Client: My target is a TonB C-terminal domain-containing protein: MKRILLTLSFFGMVMASKAQKIDTVYFDSKWVKTDKANKHYYRVIKEDTDHKSFFIKDFYNTGAIQMEGTYSSLNPDIKNGNFVWFYPDGKKKMESVFKQNEMIKVAEWDESGELKKGPDVVKVTNSITGEKGMAFIERAPSYKGGISALMEFISKNTKYPRELEKEGVTGKVVVRFTVTKDGDVIDPQVINSVHPLLDAEAVRVVKLMKKWEPGKQDGKFIDVKFTLPFNFN

The starting minibinder is: MKKKSLYIVELLKKNSEIITIKLKDKEELEKFEKELEKLAKENEDAKFLLKEVQEVLENGDDGEIYYMLFYIN

Folding the sequences together gives this model.
């Protein structure tokens, strides 16, 4: 009897580990846990068991979004990723990036939508980005492990040519290549050249890339032209 | 049915800051290019992105999807 129950629990746990878990928690006006009838805010928690992360959306009691963000742990609470806060009317209030609870960037807007604090790059993005019914890619092509794994791959595999060490040539080589609908990397082309040996090194590193997860649009895998800089300092 | 061009710009800053800009068509890319010209006057990294955006506007293939990953510091 005990062994059968443990086996069933184990199978249940294994099957649950492949599914996204969704939970809802209710809070009063002071952000203290309460029941649904007394809520002033509520939180929807989506657990990504594959990556051990939690995507959280907080809502005003009206149903308007108040915050969304990513946690790497909920007990204890550890913020890790992009966070966005909203005014009750849906306008963006604050945007931040956290690395293990450390806030490493911030942008803030007033209720009229004017940028209060943040880099000039955020100001440019706010002038263009919007919820204008934009067509967008269902899934961007991604290197296995995401952008951080891509950057690590480049850092580990890009070498300054010995032939240039005495000359100290620096610059940014920009390479465009295609990530195919099958995840292959093809047709590397240098878009910004610095030096033939640096250009060749950047192309060599692109050719070392392992299979990508392909992009997807309208239910179909697609080719995407990807542009990537290589810094030679 | 004709494929639509899409343009995704992903900006990386020091300390893992990431800004994603999604531009639904060439008209939005042209607007971005004009704002980027202003930024590029004061930011050397933005000049490289501006060059790529201008290249895509001039020589880019219709119906293609472009993903541009750049450092901006």
């Amino acid at each position: 009897m005990k062994r059968i129950l443990l086996t069933l629990s184990f199978f249940g746990m294994v099957m649950a580990s492949k599914a996204q878990k969704i939970d809802t928690v209710y809070f009063d006006s002071k952000w203290v846990k309460t029941d649904k009838a007394n809520k002033h805010y509520y939180r929807v928690i989506k657990e990504d068991t594959d990556h051990k992360s939690f995507f959280i959306k907080d809502f005003y009691n009206t149903g308007a979004i108040q915050m969304e963000g990513t946690y790497s742990s909920l007990n204890p609470d550890i913020k890790n990723g992009n966070f966005v806060w909203f005014y009750p009317d849906g306008k963006k209030k604050m945007e931040s990036v956290f690395k293990q609870n450390e806030m490493i960037k911030v942008a803030e807007w007033d209720e009229s939508g004017e940028l209060k604090k943040g880099p000039d790059v955020v100001k440019v993005t706010n002038s263009i980005t919007g919820e204008k019914g934009m067509a967008f890619i269902e899934r961007a092509p991604s290197y296995k492990g995401g952008i951080s794994a891509l950057m690590e791959f480049i850092s580990k595999n890009t070498k300054y040519p010995r032939e240039l060490e005495k000359e100290g040539v620096t610059g940014k080589v920009v390479v465009r290549f295609t990530v195919t609908k099958d995840g292959d990397v093809i047709d590397p082309q240098v878009i910004n050249s610095v030096h033939p040996l640096l250009d060749a090194e950047a192309v060599r590193v692109v050719k070392l890339m392992k299979k990508w997860e392909p992009g997807k649009q309208d239910g179909k895998f697609i080719d995407v032209k990807f542009t990537l800089p290589f810094n030679f300092n | 049915m004709k494929k639509k061009s899409l343009y995704i710009v992903e900006l990386l800053k020091k300390n893992s800051e990431i800004i994603t800009i999604k531009l639904k068509d060439k008209e939005e890319l042209e607007k971005f290019e004009k704002e980027l010209e202003k930024l590029a006057k004061e930011n050397e990294d933005a000049k490289f992105l501006l060059k790529e955006v201008q290249e895509v506007l001039e020589n880019g293939d219709d119906g293609e999807i472009y993903y541009m990953l750049f450092y901006i510091n």

How does it sit?

Consultant: All the structures and binding effects here are computed, not measured. Binder strand 3 pairs with a target strand, making backbone hydrogen bonds from I65, Y67 and L69 to target K225 and T227. On binder helix 2, D45 and E52 form salt bridges with target K172 and R176 respectively, while F48 lies against target K172 and N192. Strand 1 covers hydrophobic target residues, including F136, I137 and I147.

Client: Could F48Y give the binder a tighter hold?

Consultant: Yes, a much tighter one is predicted. The ring still meets target K172 and N192 and now reaches V174. The pose shifts, and binder F70 gains target P229. The added hydroxyl may suit this partly polar patch. This variant becomes the parent, the best design so far, on which the next step builds.

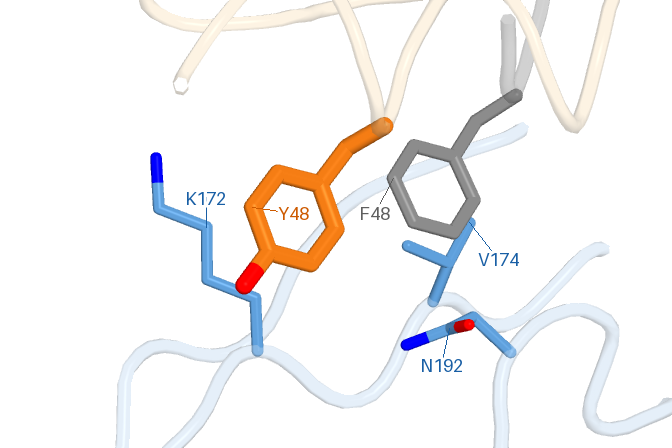
F48Y beside target K172, V174 and N192, with the old side chain gray, the new one orange and target residues blue. Only one of the repeated predictions is pictured each time, with dashes for its possible hydrogen bonds; the text counts only contacts that most of the models share.

Client: I'm thinking about S16G. Worth it?

Consultant: Probably not; binding is predicted to fall. On strand 2, serine only grazes target K79, while glycine has no stable contact and the binder shifts. Glycine's flexibility may loosen the strand.

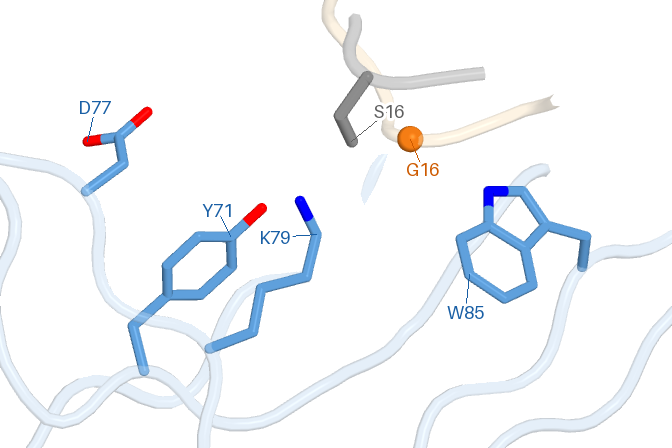
S16G with target Y71, D77, K79 and W85.

Client: So if I introduce N15F, does binding go down?

Consultant: Yes, predicted binding drops sharply. This loop asparagine rests on target W31, but with phenylalanine the binder has no reliable placement. The ring may be too bulky here.

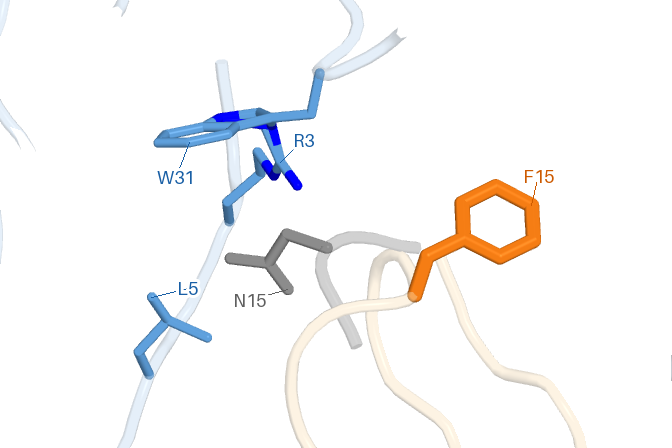
N15F overlaid on the parent's pose, with target R3, L5 and W31.

Client: Is Y67F enhancing, neutral or detrimental for affinity?

Consultant: Detrimental, as modelled. Both rings sit on target A140 and F226, and strand 3 keeps its backbone bonds to target K225 and T227. The pose moves, but the contacts don't explain why the hydroxyl matters.

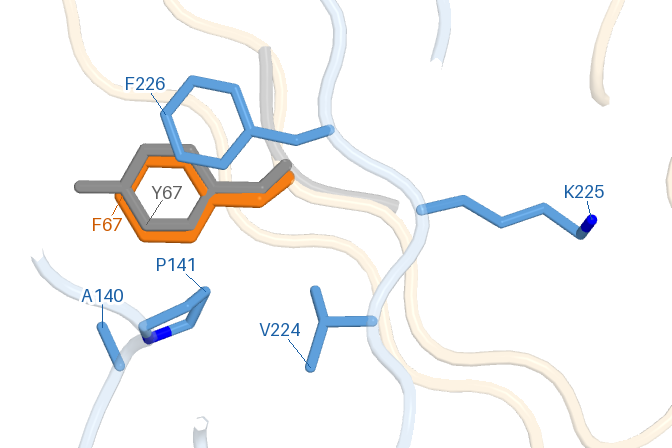
Y67F with target A140, P141, V224, K225 and F226.

Client: We're deciding what to keep. Should L69V bind worse than the parent?

Consultant: Yes, far worse by prediction. Leucine on strand 3 touches target F226 and bonds through its backbone to T227. Valine, though comfortable in strands, yields no convincing complex, perhaps because it is too short to fill that space.

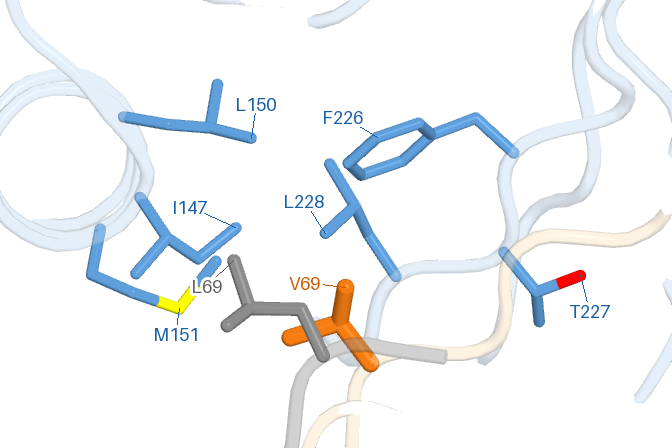
L69V among target I147, L150, F226, T227 and L228.

Client: Could Y66R tighten the hold?

Consultant: No, the computed hold is much looser. Tyrosine on strand 3 lies against target R176 and K225; arginine puts a positive charge beside both, which probably repels them. The shifted binder picks up target I191 and Q217, but its L6, K51 and E64 lose packing.

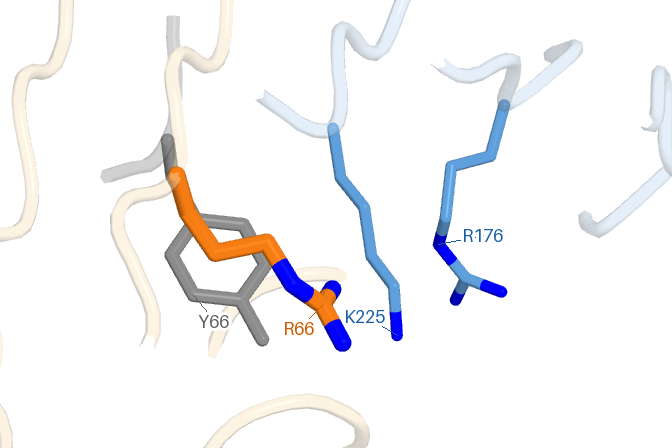
Y66R beside target R176 and K225.

Client: Is N15E worth making?

Consultant: Not for binding; little change is expected, and the parent stays. The pose shifts and the loop residue leaves target W31. That contact therefore seems dispensable, so phenylalanine's penalty more likely comes from its size or hydrophobicity.

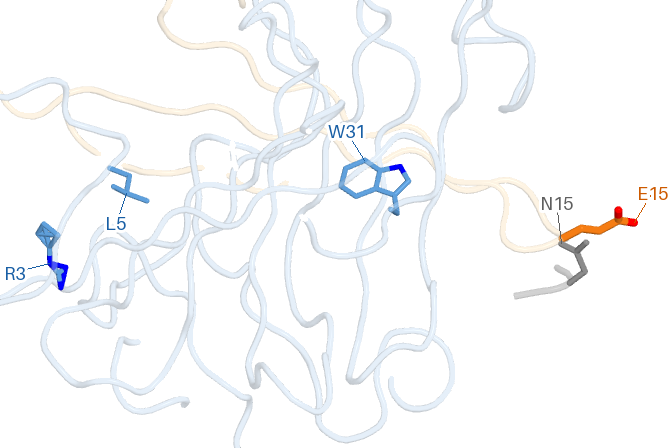
N15E with target R3, L5 and W31.

Client: If I introduce Y48W, does binding go down?

Consultant: Yes, steeply in the prediction. Tyrosine fits against target K172, V174 and N192, whereas tryptophan leaves the binder's position uncertain. Its double ring may be too large for the patch.

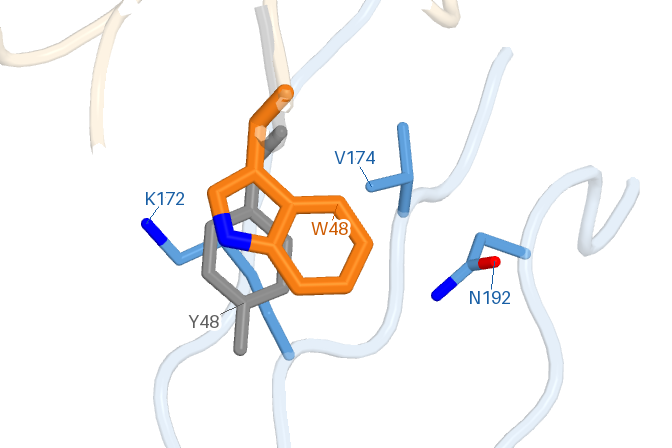
Y48W with target K172, V174 and N192.

Client: How would you classify E64R?

Consultant: Strongly detrimental to predicted affinity. Glutamate on strand 3 rests against target K225, and no dependable pose emerges with arginine. Placing a positive charge beside that lysine is a plausible cause.

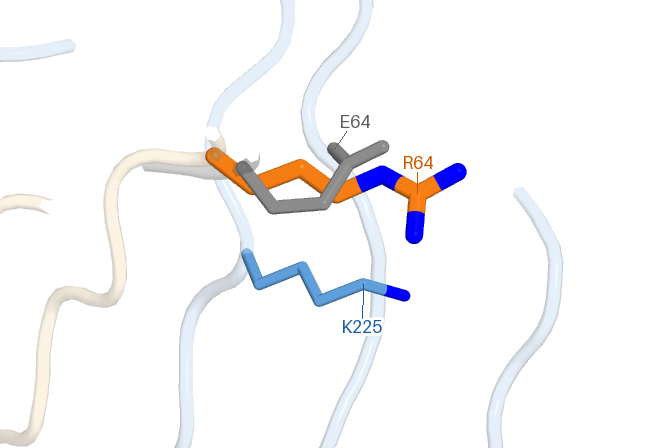
E64R beside target K225.

Client: Should the E55Y variant bind worse than the parent?

Consultant: Yes, it is expected to be much worse. This helix 2 glutamate only brushes target R176 and I191, yet the variant cannot be placed with confidence. Negative charge near the arginine may matter, or the ring may not fit.

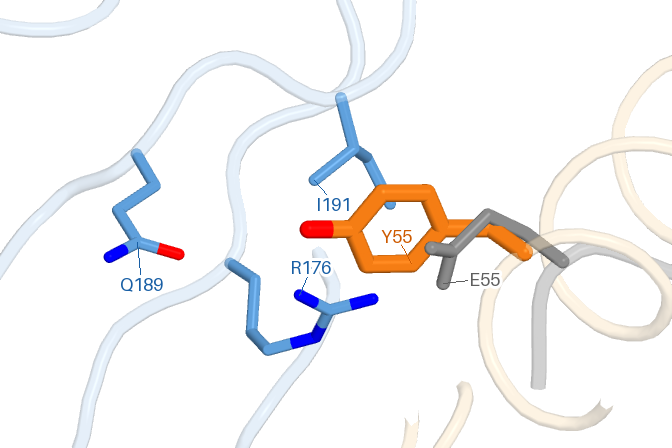
E55Y with target R176, Q189 and I191.

Client: Could Y48Q give a tighter hold?

Consultant: No, a far looser one is predicted. Glutamine keeps target K172 but loses V174 and N192. As the pose shifts, binder E35 gains target I128, but binder K51 and F70 lose packing. Together, the mutations at 48 suggest that this patch suits a single ring with a polar tip.

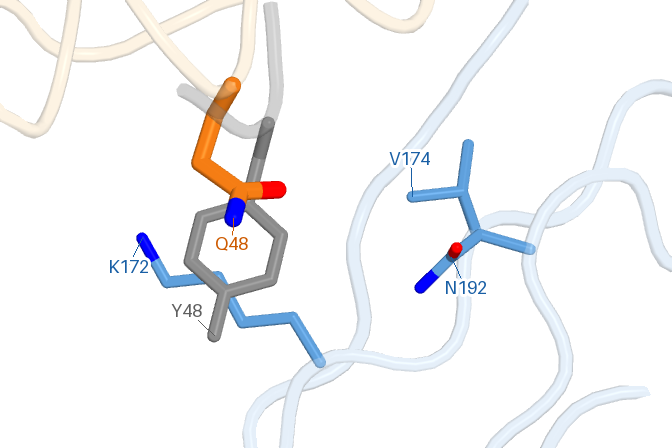
Y48Q with target K172, V174 and N192.

Client: What about L11Y? Worth it?

Consultant: Probably not; a large fall in binding is predicted, with no trustworthy pose. This strand 1 leucine has no consistent target contact in the parent, so contacts don't explain the loss.

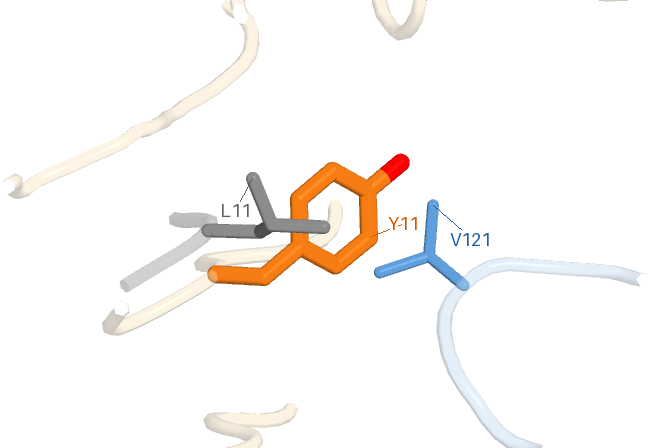
L11Y with target V121.

Client: And with D45R, does binding go down?

Consultant: Yes, modelled binding drops heavily. Aspartate on helix 2 forms a salt bridge with target K172. Arginine gives no credible pose, presumably because attraction turns into repulsion.

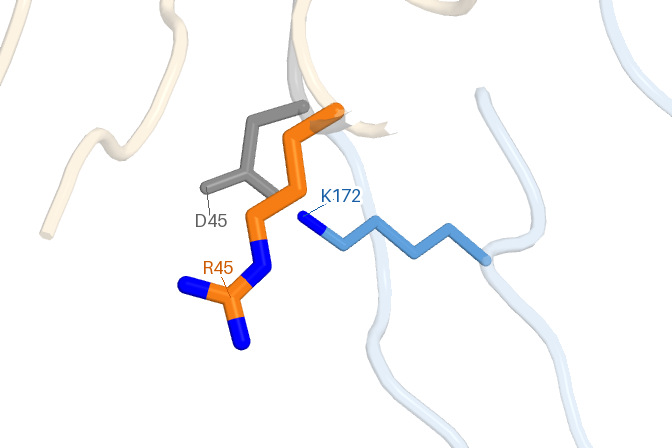
D45R overlaid on the parent's pose, with target K172.

Client: Classify K51W: enhancing, neutral or detrimental?

Consultant: Severely detrimental, as computed. The helix 2 lysine lies along target N192 and hydrogen-bonds to it. With tryptophan the arrangement is unresolved; a rigid ring probably cannot imitate that flexible, polar reach.

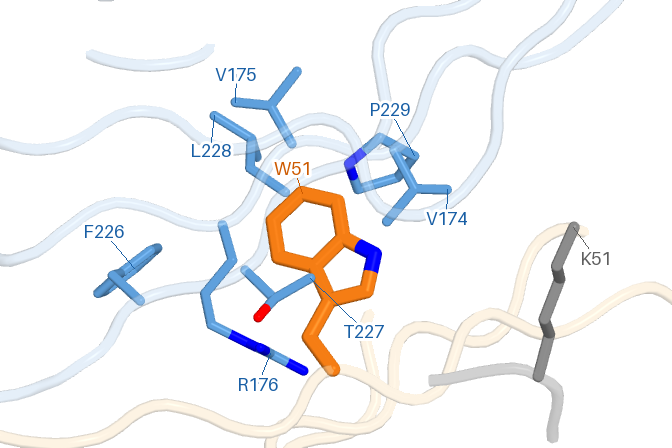
K51W overlaid on the parent's pose, with target V174, R176, T227 and P229.

Client: Should E52A bind worse than the parent?

Consultant: No, it is predicted to bind far better, and it becomes the parent. Glutamate on helix 2 has a salt bridge to target R176 and a hydrogen bond to T227. Alanine merely skims target I191 and T227, and binder Y48 loses its packing on target N192. Those losses don't explain a gain. Possibly, fitting a charged side chain here costs more than its bonds repay. Binder E55 also forms a salt bridge with target R176 in this variant, which may compensate.

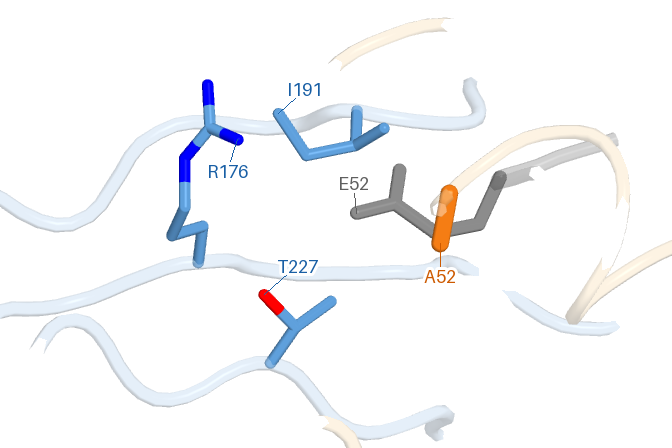
E52A with target R176, I191 and T227.

Client: Could K22Y tighten the hold?

Consultant: No, the predicted hold stays similar, so it isn't carried forward. On strand 2, tyrosine keeps lysine's contact with target F136, adds A135 and hydrogen-bonds to K105. The pose shifts and binder L6 gains target I137, but binder E17, I19 and F32 lose target W85, M103 and V124 respectively. The changes may cancel out.

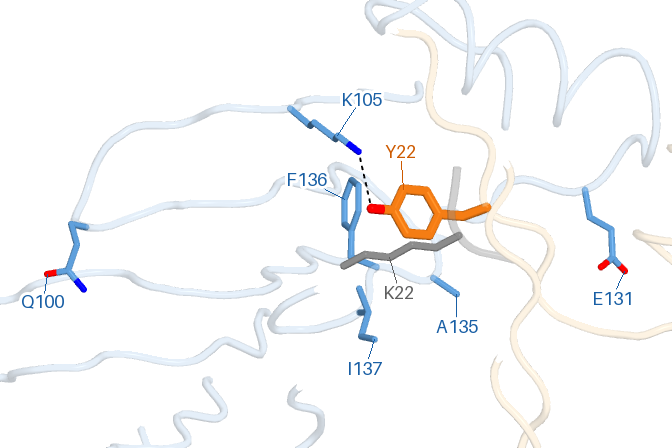
K22Y with target K105, A135, F136 and I137.

Client: Which design is best overall?

Consultant: F48Y+E52A, predicted to bind far better than the start, with a confidently modelled interface: MKKKSLYIVELLKKNSEIITIKLKDKEELEKFEKELEKLAKENEDAKYLLKAVQEVLENGDDGEIYYMLFYIN

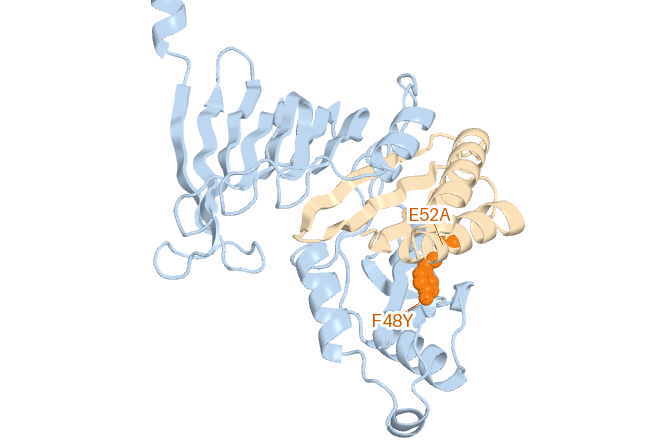
The whole final complex, with the target pale blue, the binder pale orange and the F48Y+E52A side chains as orange spheres.

Client: What does this target want from a binder?

Consultant: The predictions favor a strand paired with target K225 and T227, carrying tyrosine at binder position 67 and leucine at 69 against target F226, plus tyrosine at 66 across target R176 and K225. On helix 2, they favor tyrosine at 48 over phenylalanine, tryptophan or glutamine, lysine at 51 for target N192, and a small alanine at 52 over glutamate.

This target face is positively charged, so they also favor keeping binder D45, E55 and E64 and avoiding arginine at 45, 64 and 66. They disfavor glycine at binder position 16 and the aromatic replacements at 11, 15, 51 and 55.